# Substitutions in a minibinder against an RmlC-like cupin

The target is an RmlC-like cupin from Pezizomycotina.

Target sequence: MSAMVPPFPNPKAIPHLWNYEELRPLLIESSKLVNTHEAERRVLMLINPACKAPQTTDTLYAGLQLINPGETAPAHRHVAFALRFIIEGDRGFTAVEGEKIYMKRGDVILTPSWTWHDHGHEGDGPMIWLDGLDLPIYQSLPVNFAEMYAEPRYPSE

Starting binder sequence: MKRYSFDYDGDDDEENLRKALRVVSEIIRDFGDGYLSPFVLLLLMVLGFIRNNDDDDITITIYVV

Predicted starting complex, target first:
């Protein structure tokens, strides 16, 4: 059997636990150091100890994101499939293809490949969610790319 | 947009998995399976995250547009 085609799977990722109670203070503290209106910059990537960014596993990415009241992210779409699981916070929203969804703890918002989406926060206090994407797959295929919409918001209705 | 939900029980891993798989089946029935391979894996990752972080009971609601 050649090294190019081994006779069994050989993932790099190892089992690992990320402790939210330990990570939450780090995420909050990092939000104070990054003085920006863009929520995309307040991300803790959950990188497998045996892998490199953006690999949470060999093929999946997960990251914790914090968004403060009044912050928005511009509309865009990308090749990777994404979901967003809401851990805490009130009246943040994700808009998918123009449909605005207010989110609360326990909500999972799907943003499939090449669908327009944006987000914002009209509530109080920080909102924290887990983003999951199949991003590492598309980095290796080199077809990982995105498109920004011409305006900050995709048309609602 | 369709909404799918299940009640996550912090004390019963096997039942949580069965509930999640039932919701996946409903989503496949309604939307087809063209986009769902990464969704199943990512949803399992979310359930693992919840399990590892001292969960209270929680209702999981999945929004499909």
């Amino acid at each position: 059997m050649s090294a190019m085609v081994p006779p069994f799977p050989n993932p790099k990722a190892i089992p690992h636990l990320w402790n939210y109670e330990e990570l939450r203070p780090l995420l909050i503290e990092s939000s104070k150091l990054v003085n920006t209106h863009e929520a995309e910059r307040r991300v803790l990537m959950l990188i497998n100890p045996a892998c490199k960014a953006p690999q949470t596993t060999d093929t999946l990415y997960a990251g914790l994101q914090l968004i403060n009241p009044g912050e928005t992210a511009p509309a865009h779409r990308h090749v990777a499939f994404a979901l967003r699981f809401i851990i805490e916070g009130d009246r943040g929203f994700t808009a998918v293809e123009g449909e605005k969804i207010y989110m609360k703890r326990g909500d999972v918002i799907l943003t499939p490949s090449w669908t327009w989406h944006d987000h914002g926060h009209e509530g109080d206090g920080p909102m924290i969610w887990l983003d999951g994407l199949d991003l590492p797959i598309y980095q290796s295929l080199p077809v990982n790319f995105a498109e920004m919409y011409a305006e900050p918001r995709y048309p609602s209705e | 947009m369709k909404r799918y939900s299940f009640d996550y029980d912090g004390d019963d891993d096997e039942e949580n998995l069965r509930k999640a798989l039932r919701v996946v089946s409903e989503i496949i029935r309604d939307f087809g399976d063209g986009y769902l391979s990464p969704f199943v894996l990512l949803l399992l990752m979310v359930l693992g995250f919840i399990r590892n972080n001292d969960d209270d009971d929680i209702t999981i609601t999945i929004y499909v547009v």

All structures and outcomes here are computed predictions, and no binding was measured.

## 1. L43A, I58V and I62E

The candidate combining L43A, I58V and I62E ranks worse than the starting binder, which remains the working design. Its placement on the target is too uncertain to assign contacts. Originally, binder L43 in helix 2 grazes target L83, while in strand 2, I58 lies against target R105 and G106, and I62 against target V108 and L110. A charge beside that nonpolar pair is a plausible liability, although I62E is not tested alone.

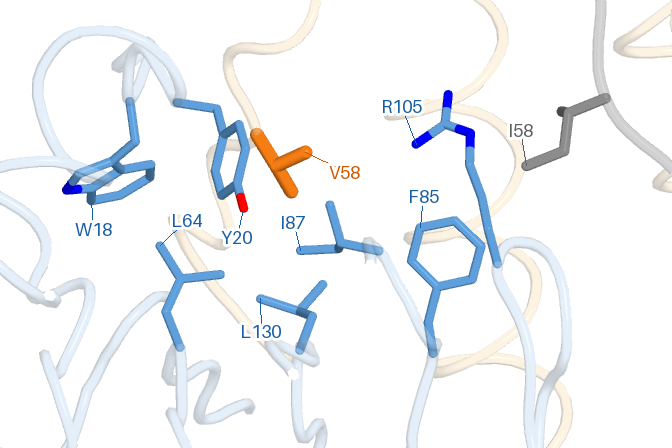
I58V overlaid on the earlier pose near target F85, I87 and R105, with the old side chain gray, the new one orange and target residues blue. Each close-up shows one of several predicted models, with close polar atoms joined by dashes; the discussion ignores those that don't recur across predictions.

## 2. F39H, L43F and Y63D

With F39H, L43F and Y63D, the candidate scores level with the working design and is not kept. In helix 2, H39 retains target F81 but loses L83 and L110, and F43 makes only glancing contacts. In strand 2, D63 gives up target I101 and D107 but keeps I109 and the backbone hydrogen bonds to V108 and L110. Gains elsewhere, including a salt bridge from binder D56 to target R105, may offset these losses.

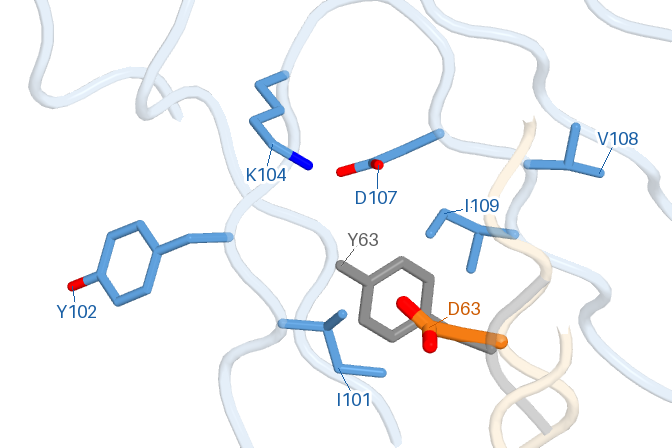
Y63D with target I101, D107, V108 and I109.

## 3. F49Y

F49Y alone leaves the ranking essentially unchanged and is not carried forward. The binder's phenylalanine in helix 2 sits among target Y20, L64, I87 and L130. Tyrosine keeps Y20 and I87 and trades the leucines for F85. This largely nonpolar site appears to accept either ring, with no evident benefit from the hydroxyl.

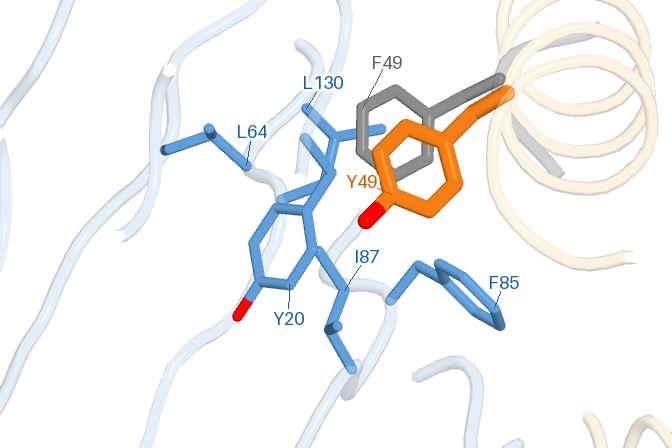
F49Y among target Y20, L64, F85, I87 and L130.

## 4. P38A, T59I and V64I

Together, P38A, T59I and V64I score below the working design and are dropped. Binder P38 in helix 2 originally meets target F81 and D134, whereas T59 and V64 in strand 2 only skim the target. The candidate has no reliable predicted placement, so the contacts cannot show which substitution is responsible.

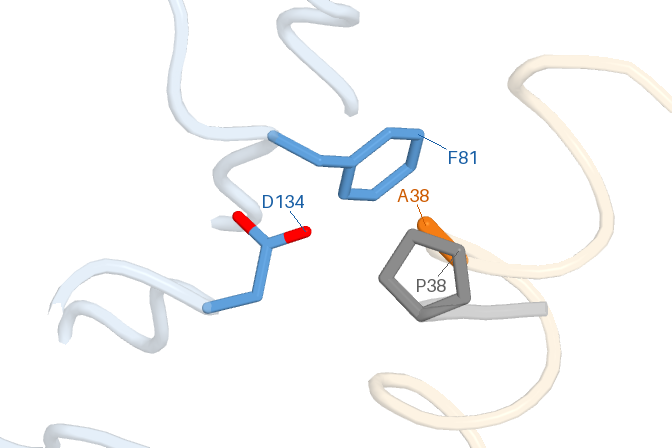
P38A overlaid on the earlier pose beside target F81 and D134.

## 5. L41Y, L42G and V46I

Three helix 2 substitutions, L41Y, L42G and V46I, give a comparable score, and the working design stands. Glycine removes a side chain that nestles among target L60, F81, L83, G132 and L133. Meanwhile, Y41 makes fuller contact with target L60, and I46 adds target V108 to L83 and F85. The larger neighbors may compensate for the missing leucine, so the tie does not establish that binder L42 is dispensable.

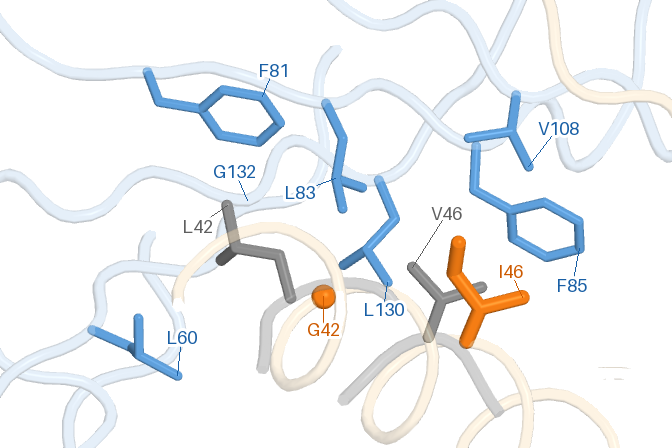
L42G and V46I near target L60, F81, L83, F85 and V108.

## 6. Y63L

On its own, Y63L ranks worse and is discarded. Binder Y63 in strand 2 covers target I101 and I109, hydrogen-bonds to D107, and pairs through its backbone with V108 and L110. The leucine candidate cannot be placed with confidence. Losing the ring is an incomplete explanation, since aspartate is tolerated in candidate 2. The position may prefer a polar group, or that candidate's other substitutions may mask a cost.

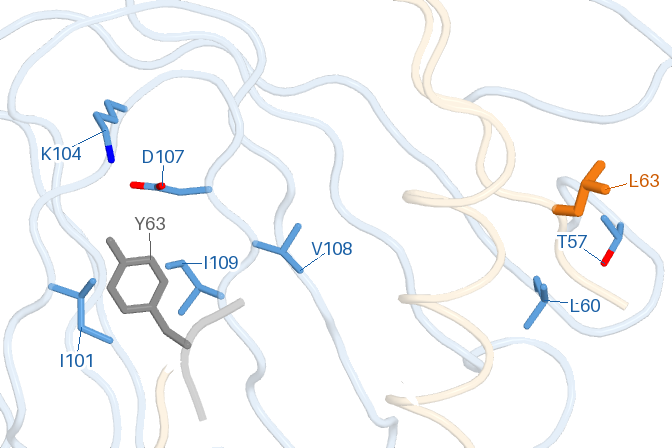
Y63L overlaid on the earlier pose near target I101, D107, V108 and I109.

## 7. I60L

The I60L candidate scores above the working design and replaces it. Isoleucine at this strand 2 position only brushes target F85, G106 and V108. Leucine settles against F85 and G106, and binder F49 also gains contact with target F85. Moving the side-chain branch farther from the backbone probably gives a closer fit around the target's aromatic ring.

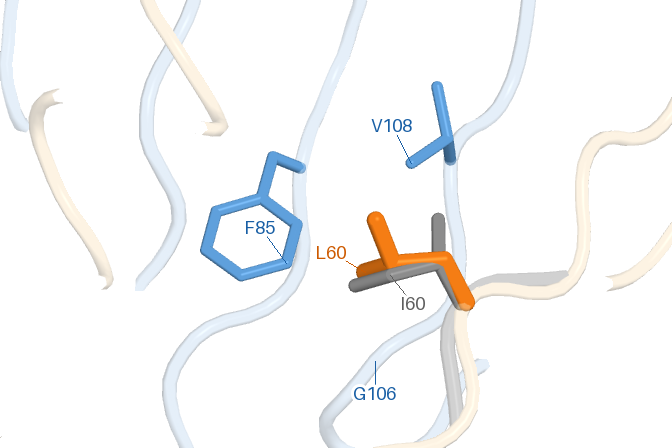
I60L beside target F85, G106 and V108.

## 8. D11S, P38T and N52Q

Adding D11S, P38T and N52Q gives a candidate that ranks better, and all three enter the working design. Binder loop position 11 makes no lasting contact before or after, and Q52 in helix 2 touches target L17 as asparagine does. T38 loses proline's contact with target F81 but hydrogen-bonds to D134. A hydroxyl suits that carboxylate and could explain the gain, though the substitutions are not separated.

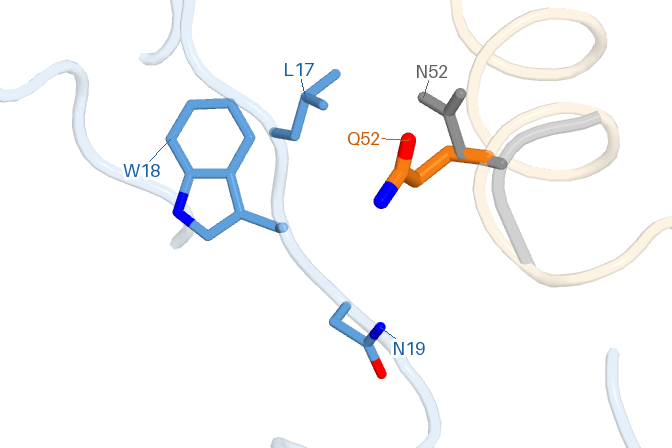
N52Q beside target L17, W18 and N19.

## 9. L41R

L41R scores far above the working design and is adopted. Leucine at this helix 2 position hardly reaches target L60, whereas arginine lies along it and hydrogen-bonds to target T59. Binder N53 also gains a hydrogen bond to the backbone of target W18, and binder D54 a salt bridge to target R105, while binder M45 loses target L60. Arginine's long stem and polar tip appear well matched to this target loop. Tyrosine in candidate 5 also reaches L60, but without the hydrogen bond.

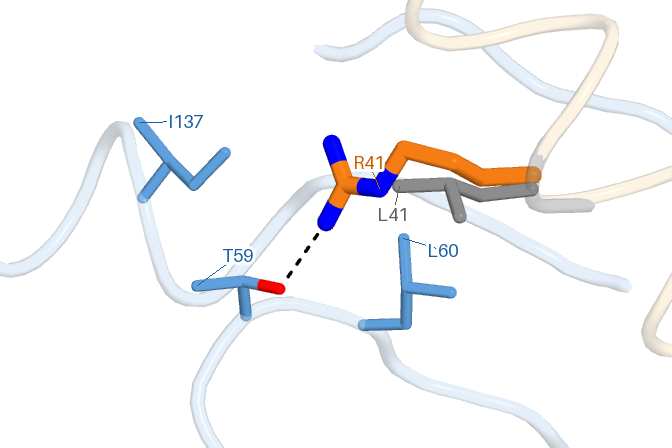
L41R with target T59, L60 and I137.

## 10. Y35Q, M45L and I58L

The candidate carrying Y35Q, M45L and I58L ranks far worse and is set aside. Binder Y35, in a loop, spans target F81, L110 and P112, but glutamine retains only F81. L45 in helix 2 still meets target A62, and L58 in strand 2 still meets target F85, R105 and G106. Binder F49 and L60, however, both lose target F85. Reduced nonpolar coverage in either region could account for the drop.

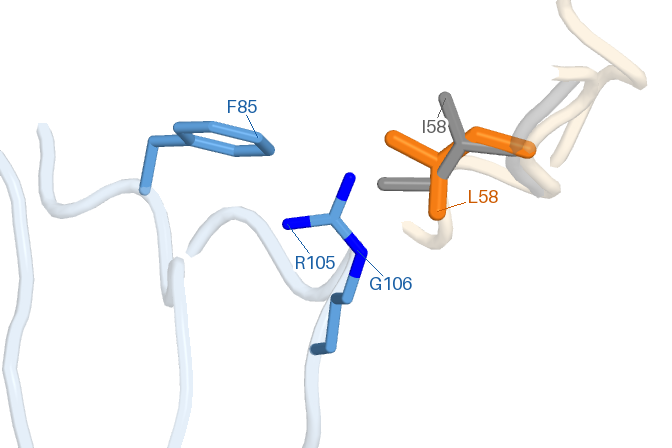
I58L beside target F85, R105 and G106.

## 11. E14R, I58L and I62V

E14R, I58L and I62V together score on a par with the working design, which is retained. Binder position 14 in helix 1 has no persistent target contact, and both strand 2 positions keep their partners. Binder L60 again loses target F85 and G106, this time without a net penalty. That points toward Y35Q or M45L as the likelier source of the drop in candidate 10.

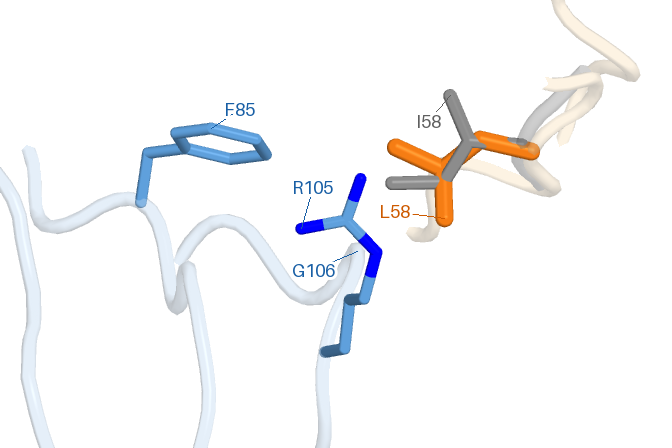
I58L with target F85, R105 and G106.

## 12. I62V

Tested alone, I62V ranks about equally and is not adopted. Valine preserves the contacts with target V108 and L110, suggesting that a smaller hydrophobic side chain suffices. The salt bridge to target R105 shifts from binder D54 to D55, and binder N53 loses its hydrogen bond to target W18, with no net effect.

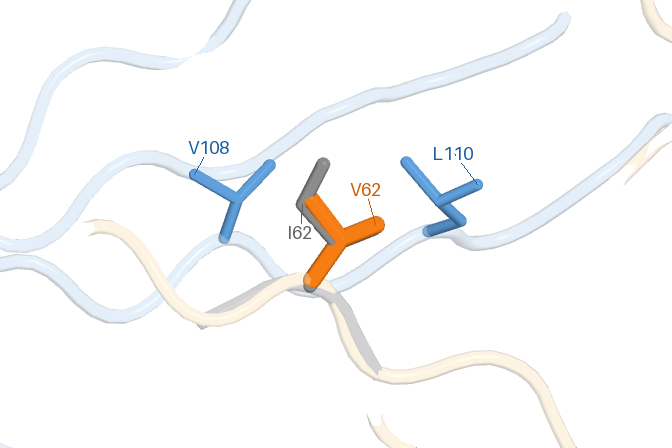
I62V against target V108 and L110.

## 13. F39Y, L42Y and V65L

Combining F39Y, L42Y and V65L puts the score far below that of the working design, so none is kept. In helix 2, Y39 loses target L83, while Y42 keeps leucine's partners and adds hydrogen bonds to the target backbone at F81 and G132 to D134. Terminal L65 exchanges target E99 for I101 and bonds to the L110 backbone. Binder T38 loses target D134, and binder F49 loses target L64. The bulkier Y42 may displace the helix, but its role is not isolated.

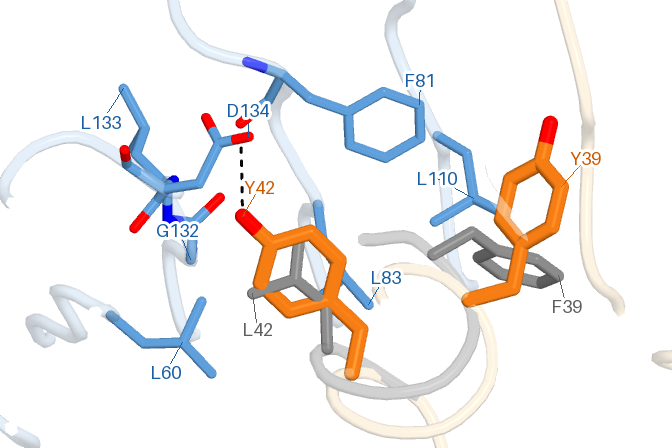
L42Y and F39Y among target L60, F81, L83, L110 and G132 to D134.

## 14. D33I

The single substitution D33I ranks far worse and is rejected. Neither side chain at this binder loop position makes sustained contact with the target, so contacts do not explain the result. Aspartate often stabilizes turns, and isoleucine may disturb the loop leading to binder Y35 and helix 2.

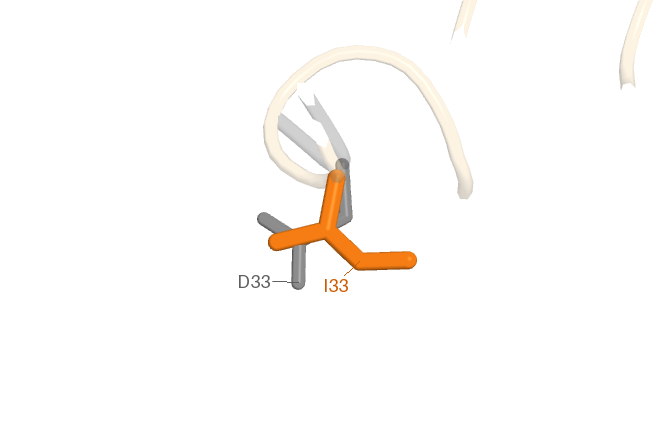
D33I, with no target residue close enough to be drawn.

## 15. I50L, D55V and V65P

With I50L, D55V and V65P, the candidate scores above the working design and takes its place. L50 in helix 2 keeps target F85, and loop residue V55 only grazes target R105. Terminal P65 keeps target V96, loses E99 and gains L110 and P112. Binder M1 and M45 gain target V96 and L60, respectively, while binder F39 loses target L83 and the D54 salt bridge disappears. Proline's compact ring may suit this nonpolar patch, though the credit belongs to the set.

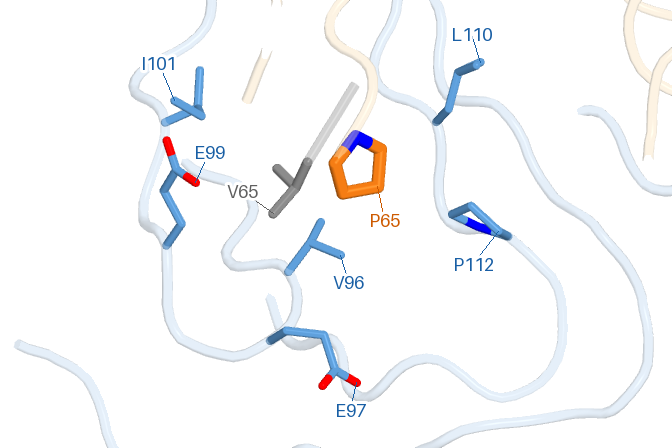
V65P near target V96, E99, L110 and P112.

## 16. F31T, Y35Q and I62V

A candidate with F31T, Y35Q and I62V ranks far worse, leaving the working design unchanged. Binder Q35 keeps target F81 but loses P112, and V62 keeps target V108 and L110. Binder F49 and V64 lose target L130 and L110, respectively. Because I62V alone is neutral and Y35Q recurs in large drops, the lost tyrosine is a leading suspect. F31T, in helix 1 and without stable target contact, could also weaken the binder's fold.

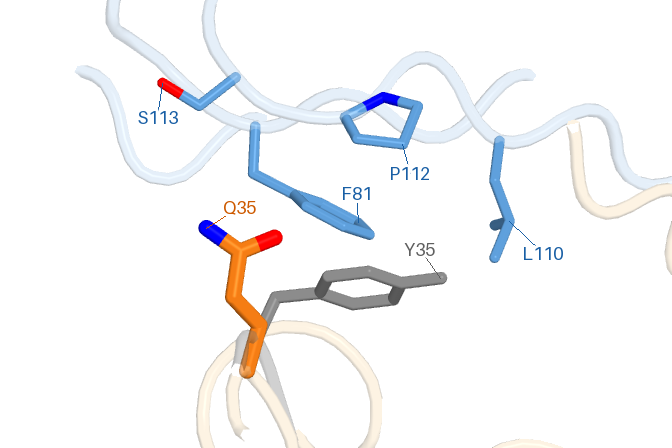
Y35Q near target F81, L110 and P112.

## Final design and target preferences

The best design overall is candidate 15, which carries D11S, P38T, L41R, I50L, N52Q, D55V, I60L and V65P. It ranks far better than the starting binder, and its interface is predicted with confidence.

Final binder sequence: MKRYSFDYDGSDDEENLRKALRVVSEIIRDFGDGYLSTFVRLLLMVLGFLRQNDVDDITLTIYVP

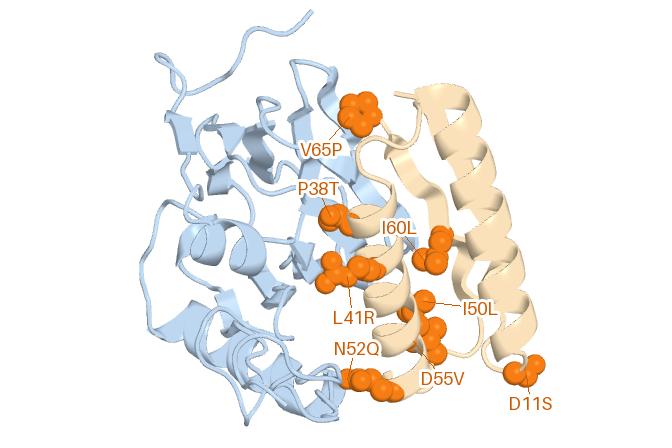
The final complex, with the target pale blue, the binder pale orange and side chains that differ from the start as orange spheres.

The predictions favor a hydrophobic helix face alongside a strand that pairs with the target's backbone. In helix 2, binder F39, L42, M45, V46 and L50 cover a surface that includes target L60, A62, F81, L83 and F85, while an aromatic residue at binder position 49 meets target Y20 and I87. In strand 2, binder T61 and Y63 form backbone hydrogen bonds with target G106, V108 and L110. Leucine is preferred to isoleucine at binder position 60, and either isoleucine or valine serves at 62.

Around this core, the predictions favor polar groups with specific partners. The clearest is binder R41 at target T59. Binder T38 at target D134, and Q52 and N53 at the backbone of target W18 and Y20, have less direct support, as does terminal P65 against target V96, L110 and P112.

The predictions also favor keeping binder D33 and Y35, and they argue directly against D33I and Y63L. Y35Q, L42Y and I62E warrant caution, although each appears only in combination. Extra hydrogen bonds do not guarantee stronger predicted binding, and a loop residue that makes no lasting target contact can still matter greatly.